The binder, a nanobody, covers a stretch of helix and the neighbouring loops on a bacterial hemerythrin-like domain-containing protein. The helix presents a mix of charged, polar and aliphatic side chains, and one loop adds a cluster of aromatic rings.

Target sequence: MDRVTGQAMNRGNHGMGLNSDRRERHLHDQEVFHTLLRDHDRIQREVTNLPNGIRATTTSDDPEIVKLLHDHVPAMHHRLEENFGLRFWDPAFVEIFANRDKVHMEVTLLPNGVLVEETSDDPNVVLLIQAHGEMINGFVKEGFAAAERQGVLPANYKRVSTRA

Starting nanobody: QVQLQESGGGLVQPGGSLRLSCAASGRISRSDLMSWFRQAPGKEREFVATASYGDRIKFYADSVQGRFTVSRDNAKNTVYLQMNSLKPEDTAVYYCAIERWDGYRPRETYWGQGTQVTVSS

A model of the two together, with the target as the first chain:
Amino acid sequence: MDRVTGQAMNRGNHGMGLNSDRRERHLHDQEVFHTLLRDHDRIQREVTNLPNGIRATTTSDDPEIVKLLHDHVPAMHHRLEENFGLRFWDPAFVEIFANRDKVHMEVTLLPNGVLVEETSDDPNVVLLIQAHGEMINGFVKEGFAAAERQGVLPANYKRVSTRA
Amino acid sequence: QVQLQESGGGLVQPGGSLRLSCAASGRISRSDLMSWFRQAPGKEREFVATASYGDRIKFYADSVQGRFTVSRDNAKNTVYLQMNSLKPEDTAVYYCAIERWDGYRPRETYWGQGTQVTVSS
């Protein structure tokens, strides 16, 4: 039995606005992310640093985890494109979203996971992209323990955001 | 175990303003969402506003967009709802809620007891 997030509200709640829809997307994305963090030991990840970014493959032998990766990774890509932020208590996420127009991301779904190439023409943003890749390695390796820590901005990275 | 206490309700004329507060006690996770809901007499409880940790990700019901602002003071473990340009249809009991998902249990919602807001001439 599939959970129908938001469909019952849409059918019985005419006039729901875009903001209500975004809240439901956020709740769903959070549930998927937390499930991946819980099951982190069933996920494999390989990252190659490129001169202008990273190439990362995230996979699992568990078909249920693969379904979650196919949901989560494209959702995060779309959130970056539309400036629909998350984890803004973490300065690294604030910087990623502040630089979103300079981040080029290609997501390829694999039968057993996802392939992501994240690149930038801005050398400052490349530092951030590579640091973010290491942070995701931490999530895969340690799960919630890593996810509850703030990311560390690279020493040579020049901040562009102003924290409110 | 989380306890929530709302305050700041009252009687106000149309066009007026009120600021609601909700103090949380107990452990608050960075992944917790703090929300405001309201329930008018004879109606179902409805979503009003939600703030994520860090006070940058906010959601509003269409009926309050542009008039209400949700914010958080993490040092005080408190969420606020600034209500401007109040209308009689904003009359309701306003409830604070924490929505939590820790990965090991089903999502939980913790509710406050509510505070009355009345908008009347």

All structures and binding effects here are computed predictions, and none is an experimental measurement. Residues are numbered sequentially along each chain, without an antibody scheme, and every replacement is in the binder.

## Round 1: R56P

R56, in CDR2, rests against target F88 and lies near the like charge of target R163. Carrying R56P, the binder is predicted to attach far more firmly.

Proline keeps F88 and adds target H14. The pose shifts, and binder K58 and F59 now reach target L18. Relief of charge repulsion and a stiffer loop may both contribute. R56P is carried forward.

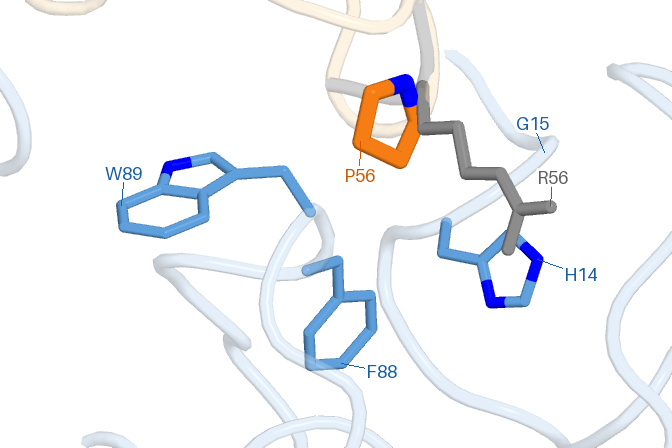
R56P near target H14, F88 and W89, with the old side chain gray, the new one orange and target residues blue. In every panel, a dashed line is a polar contact in that particular model; only those that persist from model to model count as bonds in the text.

## Round 2: F59I

F59, in CDR2, sits among target L18, R22, R23, H26 and F84. The F59I variant is modelled to bind much less strongly than the best design so far.

Isoleucine loses L18 and H26, and in the shifted pose the hydrogen bond from binder T50 to target R23 is gone. A smaller, branched side chain probably cannot span this site as the flat ring does. F59 stays.

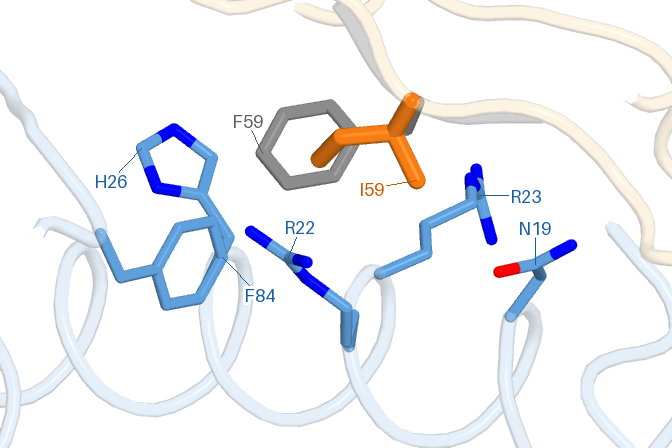
F59I among target R22, R23, H26 and F84.

## Round 3: D55R and I57L

In CDR2, D55 has no stable partner, while I57 lies against target G85 and L86. Under D55R and I57L, the interface is expected to become much weaker.

The variant cannot be placed reliably, so contacts offer no explanation and this round singles out neither replacement. The pair is dropped.

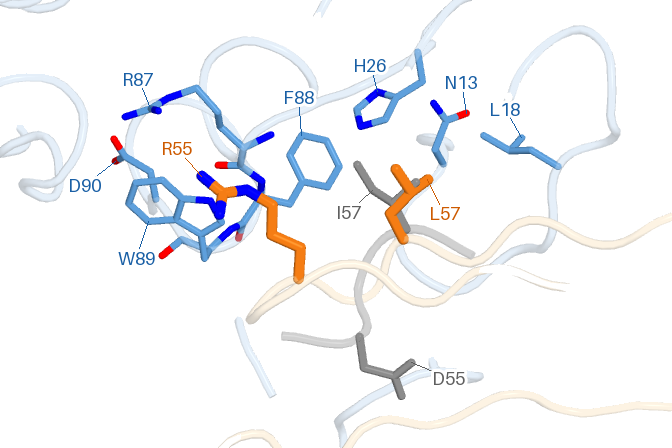
D55R and I57L overlaid on the earlier pose, near target H26, R87, F88 and W89.

## Round 4: D55E

D55E lengthens an acidic side chain that makes no lasting target contact. My read of the prediction: probably no real difference in affinity.

Glutamate only grazes target F88. With the same charge and no substantial new partner, it seems to add little. D55 stays.

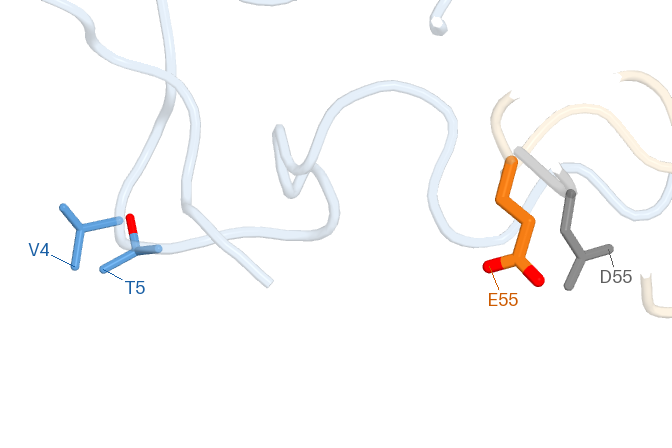
D55E with target V4 and T5.

## Round 5: R30Q and K58R

R30, in CDR1, leans on target W89 and hydrogen-bonds to the backbone of target E148. K58, in CDR2, pairs backbone to backbone with target L18. R30Q with K58R gives a predicted affinity gain.

The new residues keep the W89 and L18 contacts, though the E148 bond goes. As the pose shifts, binder Y53 leaves W89, and binder D55 meets target F88, W89 and the R87 backbone. This resettling may explain the gain, which cannot be assigned to either replacement alone. Both are carried forward.

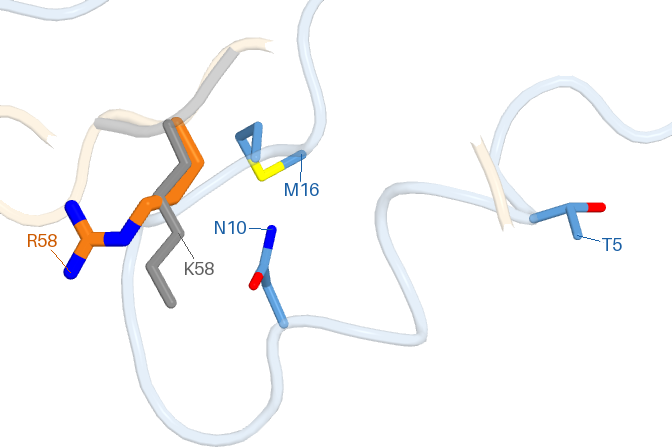
K58R with target T5, N10 and M16.

## Round 6: G54I and R107L

G54, in CDR2, shares a backbone hydrogen bond with target W89, and R107, in CDR3, touches target L27. With G54I and R107L, the binder is predicted to hold on far less firmly.

No dependable pose emerges. Glycine allows close approaches and backbone angles that isoleucine resists, which makes G54I a suspect, although this round cannot separate the two. Neither is kept.

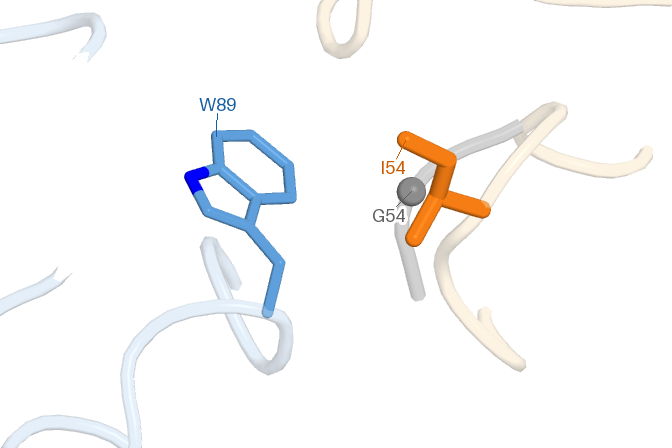
G54I overlaid on the earlier pose, beside target W89.

## Round 7: L33F and P56Y

L33, in CDR1, nestles against target H26 and L27, and P56 against target F88. The variant with L33F and P56Y is computed to bind much less strongly than the best design so far.

Its placement is too uncertain to read contacts from. Either new ring might crowd a site that a compact side chain already fills. L33 and P56 stay.

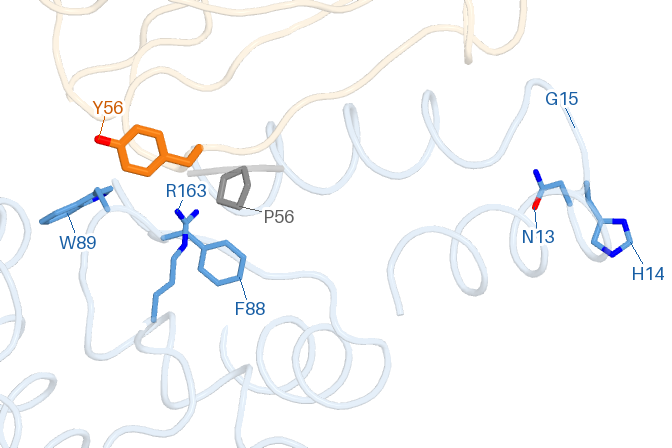
P56Y near target H14, F88, W89 and R163.

## Round 8: R107L

R107L now comes alone, replacing the arginine that lies on target L27. The modelled interface becomes neither stronger nor weaker to any clear degree.

Leucine finds no steady partner, and binder G103 loses its backbone bond to target R38. Those contacts appear dispensable, which points to G54I as the main problem in round 6. R107 stays.

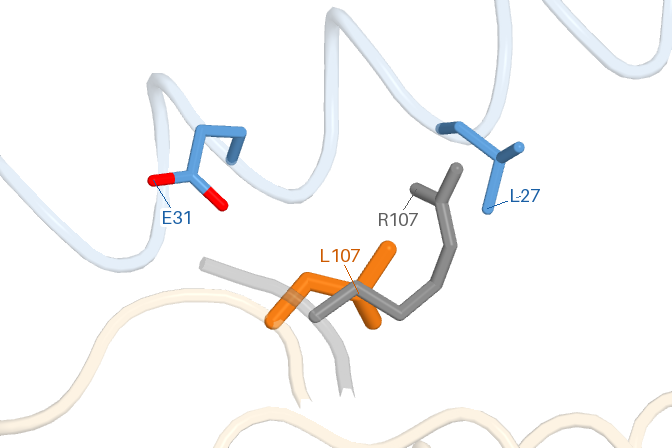
R107L beside target L27 and E31.

## Round 9: T50S and F59S

T50, in CDR2, hydrogen-bonds to target R23, and F59 covers that arginine along with target L18, R22, H26 and F84. My read of the prediction for T50S with F59S: probably a large loss in affinity.

There is no trustworthy pose. Losing the ring is a plausible cause given round 2, but the effect of T50S alone is unknown. Both are dropped.

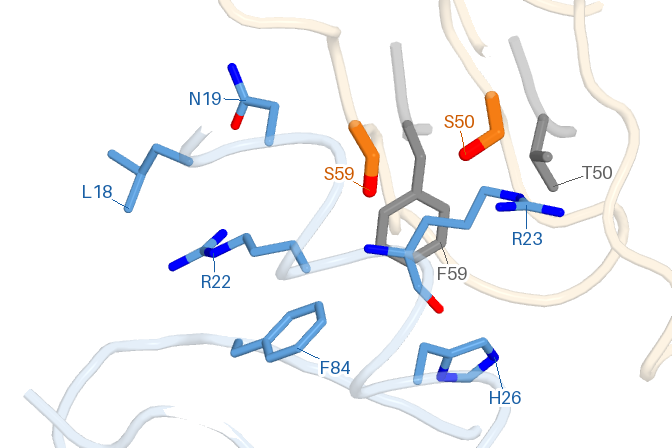
T50S and F59S near target L18, R22, R23, H26 and F84.

## Round 10: D55T and Y104F

D55 now contacts target F88 and W89 and hydrogen-bonds to the target R87 backbone. Y104, in CDR3, lies against target R38. D55T with Y104F gives a large predicted affinity loss.

The binding geometry is unresolved. The missing carboxylate, new branching in the CDR2 turn or the missing tyrosine hydroxyl could each matter. Neither replacement is kept.

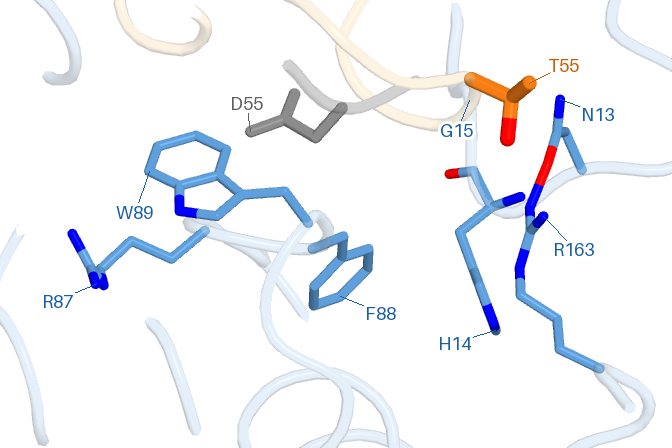
D55T overlaid on the earlier pose, near target R87, F88 and W89.

## Round 11: D55G, I57L and R58N

D55 engages target R87, F88 and W89, while I57 only brushes target L18, H26, G85 and L86. R58 holds the backbone pairing with L18. Carrying D55G, I57L and R58N, the binder is expected to attach more firmly.

Glycine merely skims F88 and asparagine preserves the pairing, while leucine settles against target H26, F84 and F88. Better hydrophobic packing may outweigh the lost aspartate contacts, though this round isolates no single replacement. All three are carried forward.

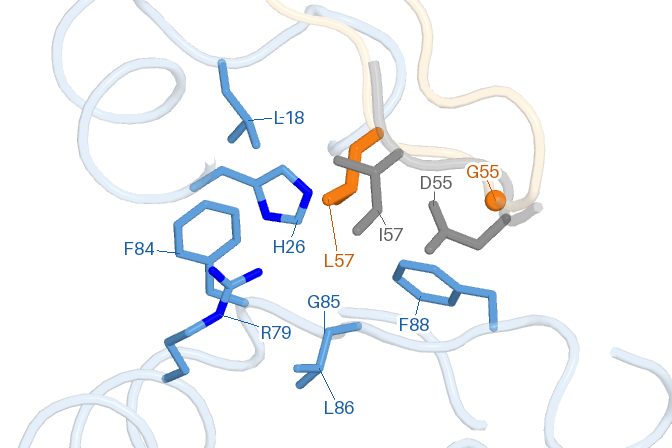
D55G and I57L near target H26, F84 and F88.

## Round 12: L57I

L57I restores the original residue where leucine touches target H26, F84 and F88. The variant is predicted to bind far less strongly than the best design so far.

Isoleucine retains only F88, and binder Y60 and Q65 lose hydrogen bonds to target S20 and G17. Leucine branches farther from the backbone, which probably helps it reach all three rings. Its value here also casts suspicion on D55R in round 3, although that background differs. L57 stays.

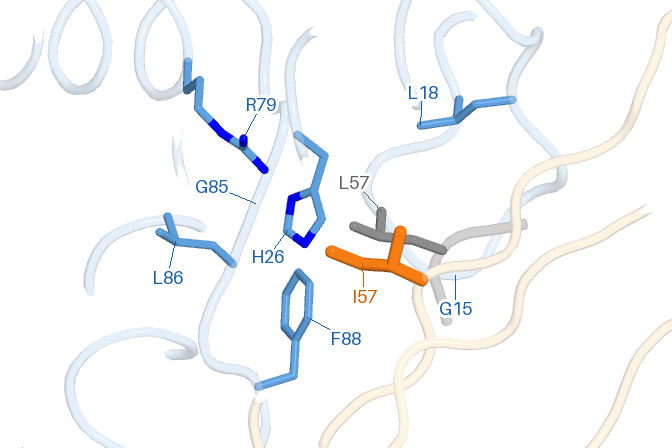
L57I among target L18, H26, G85, L86 and F88.

## Round 13: S35D, N58D and Y104E

S35, in CDR1, lightly touches target R23, N58 pairs with the backbone of target L18, and Y104 rests on target R38. Under S35D, N58D and Y104E, the computed interface becomes much weaker.

D35 forms a salt bridge with R23 and E104 still meets R38. However, the pose shifts, D58 lets go of L18, and binder F47, F59 and Y60 lose packing against target S20, L18 and G17. The new salt bridge apparently cannot make up for loosening this stretch, whichever replacement is responsible. None is kept.

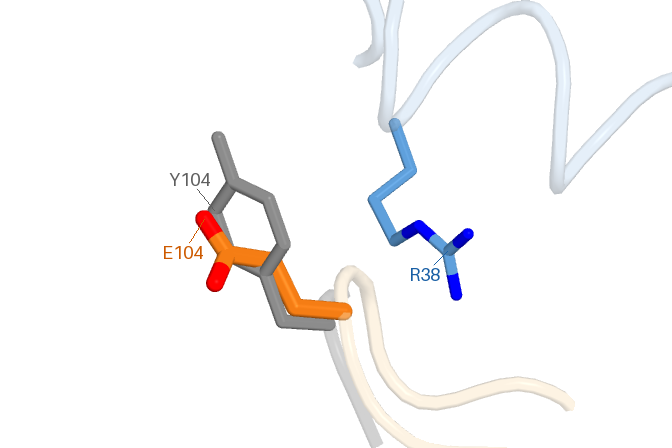
Y104E beside target R38.

## Round 14: W101F

W101, in CDR3, lies along the target helix at L27, Q30, E31 and H34. My read on W101F: probably no real change in predicted affinity.

Phenylalanine keeps E31 and H34 and gains a backbone hydrogen bond to H34, while binder G103 regains its bond to target R38. These bonds may offset the smaller ring's narrower coverage. W101 stays.

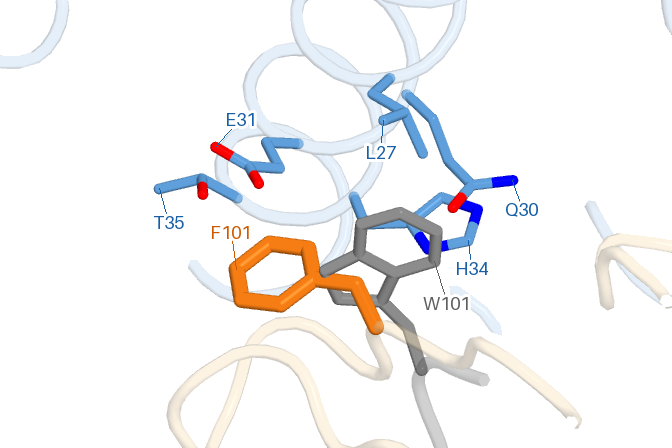
W101F along target L27, Q30, E31 and H34.

## Round 15: G55Y

G55 makes only glancing contact with target F88. G55Y gives a predicted affinity loss.

Tyrosine does no more than brush F88 either. Elsewhere, binder Y53 regains target W89 and binder W101 loses target Q30, so the contacts give no clear explanation. The turn may favor glycine's flexibility over a ring with nowhere to settle. G55 stays.

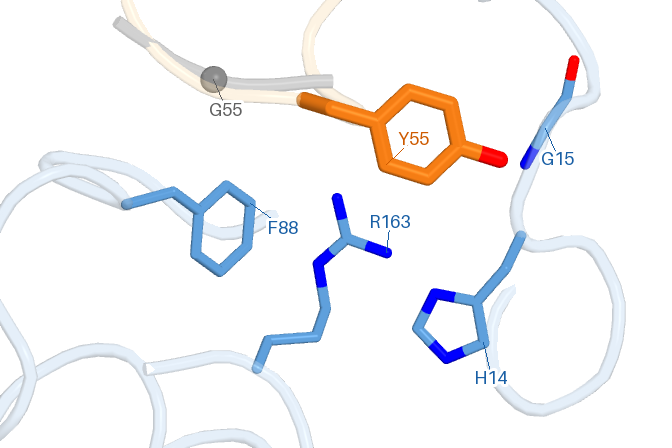
G55Y near target H14, G15, F88 and R163.

## Round 16: G55S, W101Q and G103N

G55 skims target F88, W101 covers target L27, Q30, E31 and H34, and G103, in CDR3, grazes target H34 and F144. With G55S, W101Q and G103N, the binder is predicted to attach far less firmly.

N103 contacts F144 and bonds to target R38 through its backbone, but Q101 keeps only E31 and H34. S55 still hardly reaches F88, and binder L57 loses that ring. Poorer packing in either loop could be the cause. All three are dropped.

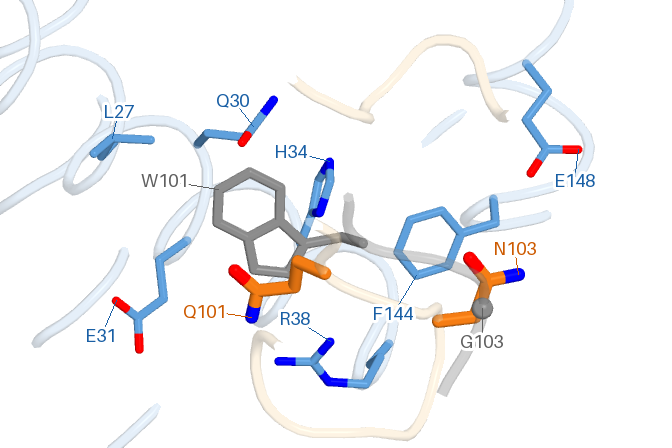
W101Q and G103N near target E31, H34, R38 and F144.

## The resulting design

The best design overall comes from round 11. Relative to the start it carries R30Q, D55G, R56P, I57L and K58N, and it is predicted to bind far more strongly, with a confidently modelled interface.

Final nanobody: QVQLQESGGGLVQPGGSLRLSCAASGRISQSDLMSWFRQAPGKEREFVATASYGGPLNFYADSVQGRFTVSRDNAKNTVYLQMNSLKPEDTAVYYCAIERWDGYRPRETYWGQGTQVTVSS

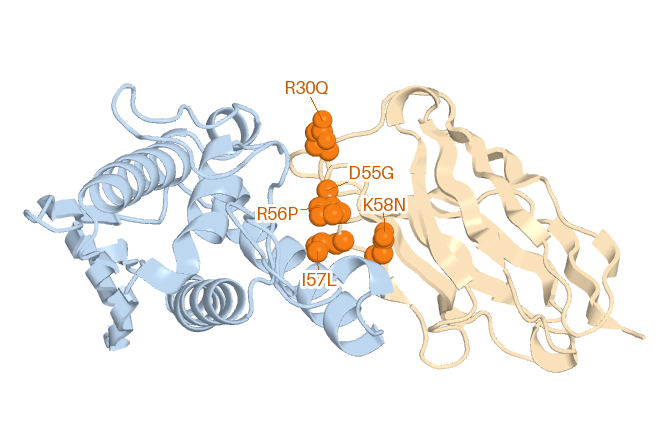
The whole final complex, with the target pale blue, the binder pale orange and side chains that differ from the start as orange spheres.

## What this target wants

The predictions favor a closely fitted, hydrophobic CDR2. The clearest preferences are proline over arginine at 56 beside target F88, leucine over isoleucine at 57 against target H26, F84 and F88, and phenylalanine at 59 between the target helix and loops. Position 58 pairs with target L18 through its backbone, a bond seen with lysine, arginine and asparagine. Glycine appears to suit 54 and 55.

Around this core, the modelled binder holds target R23 with a hydrogen bond from T50 and a salt bridge from E99, while binder L33 and Y104 cover target L27 and R38. Either tryptophan or phenylalanine serves at 101, and arginine at 107 is replaceable.

The predictions disfavor bulk at 55 and probably at 54, and isoleucine at 57 or 59. Aromatics at 33 and 56, acids at 35, 58 and 104, and glutamine at 101 also warrant caution, though each fares badly only in combinations and is untested alone.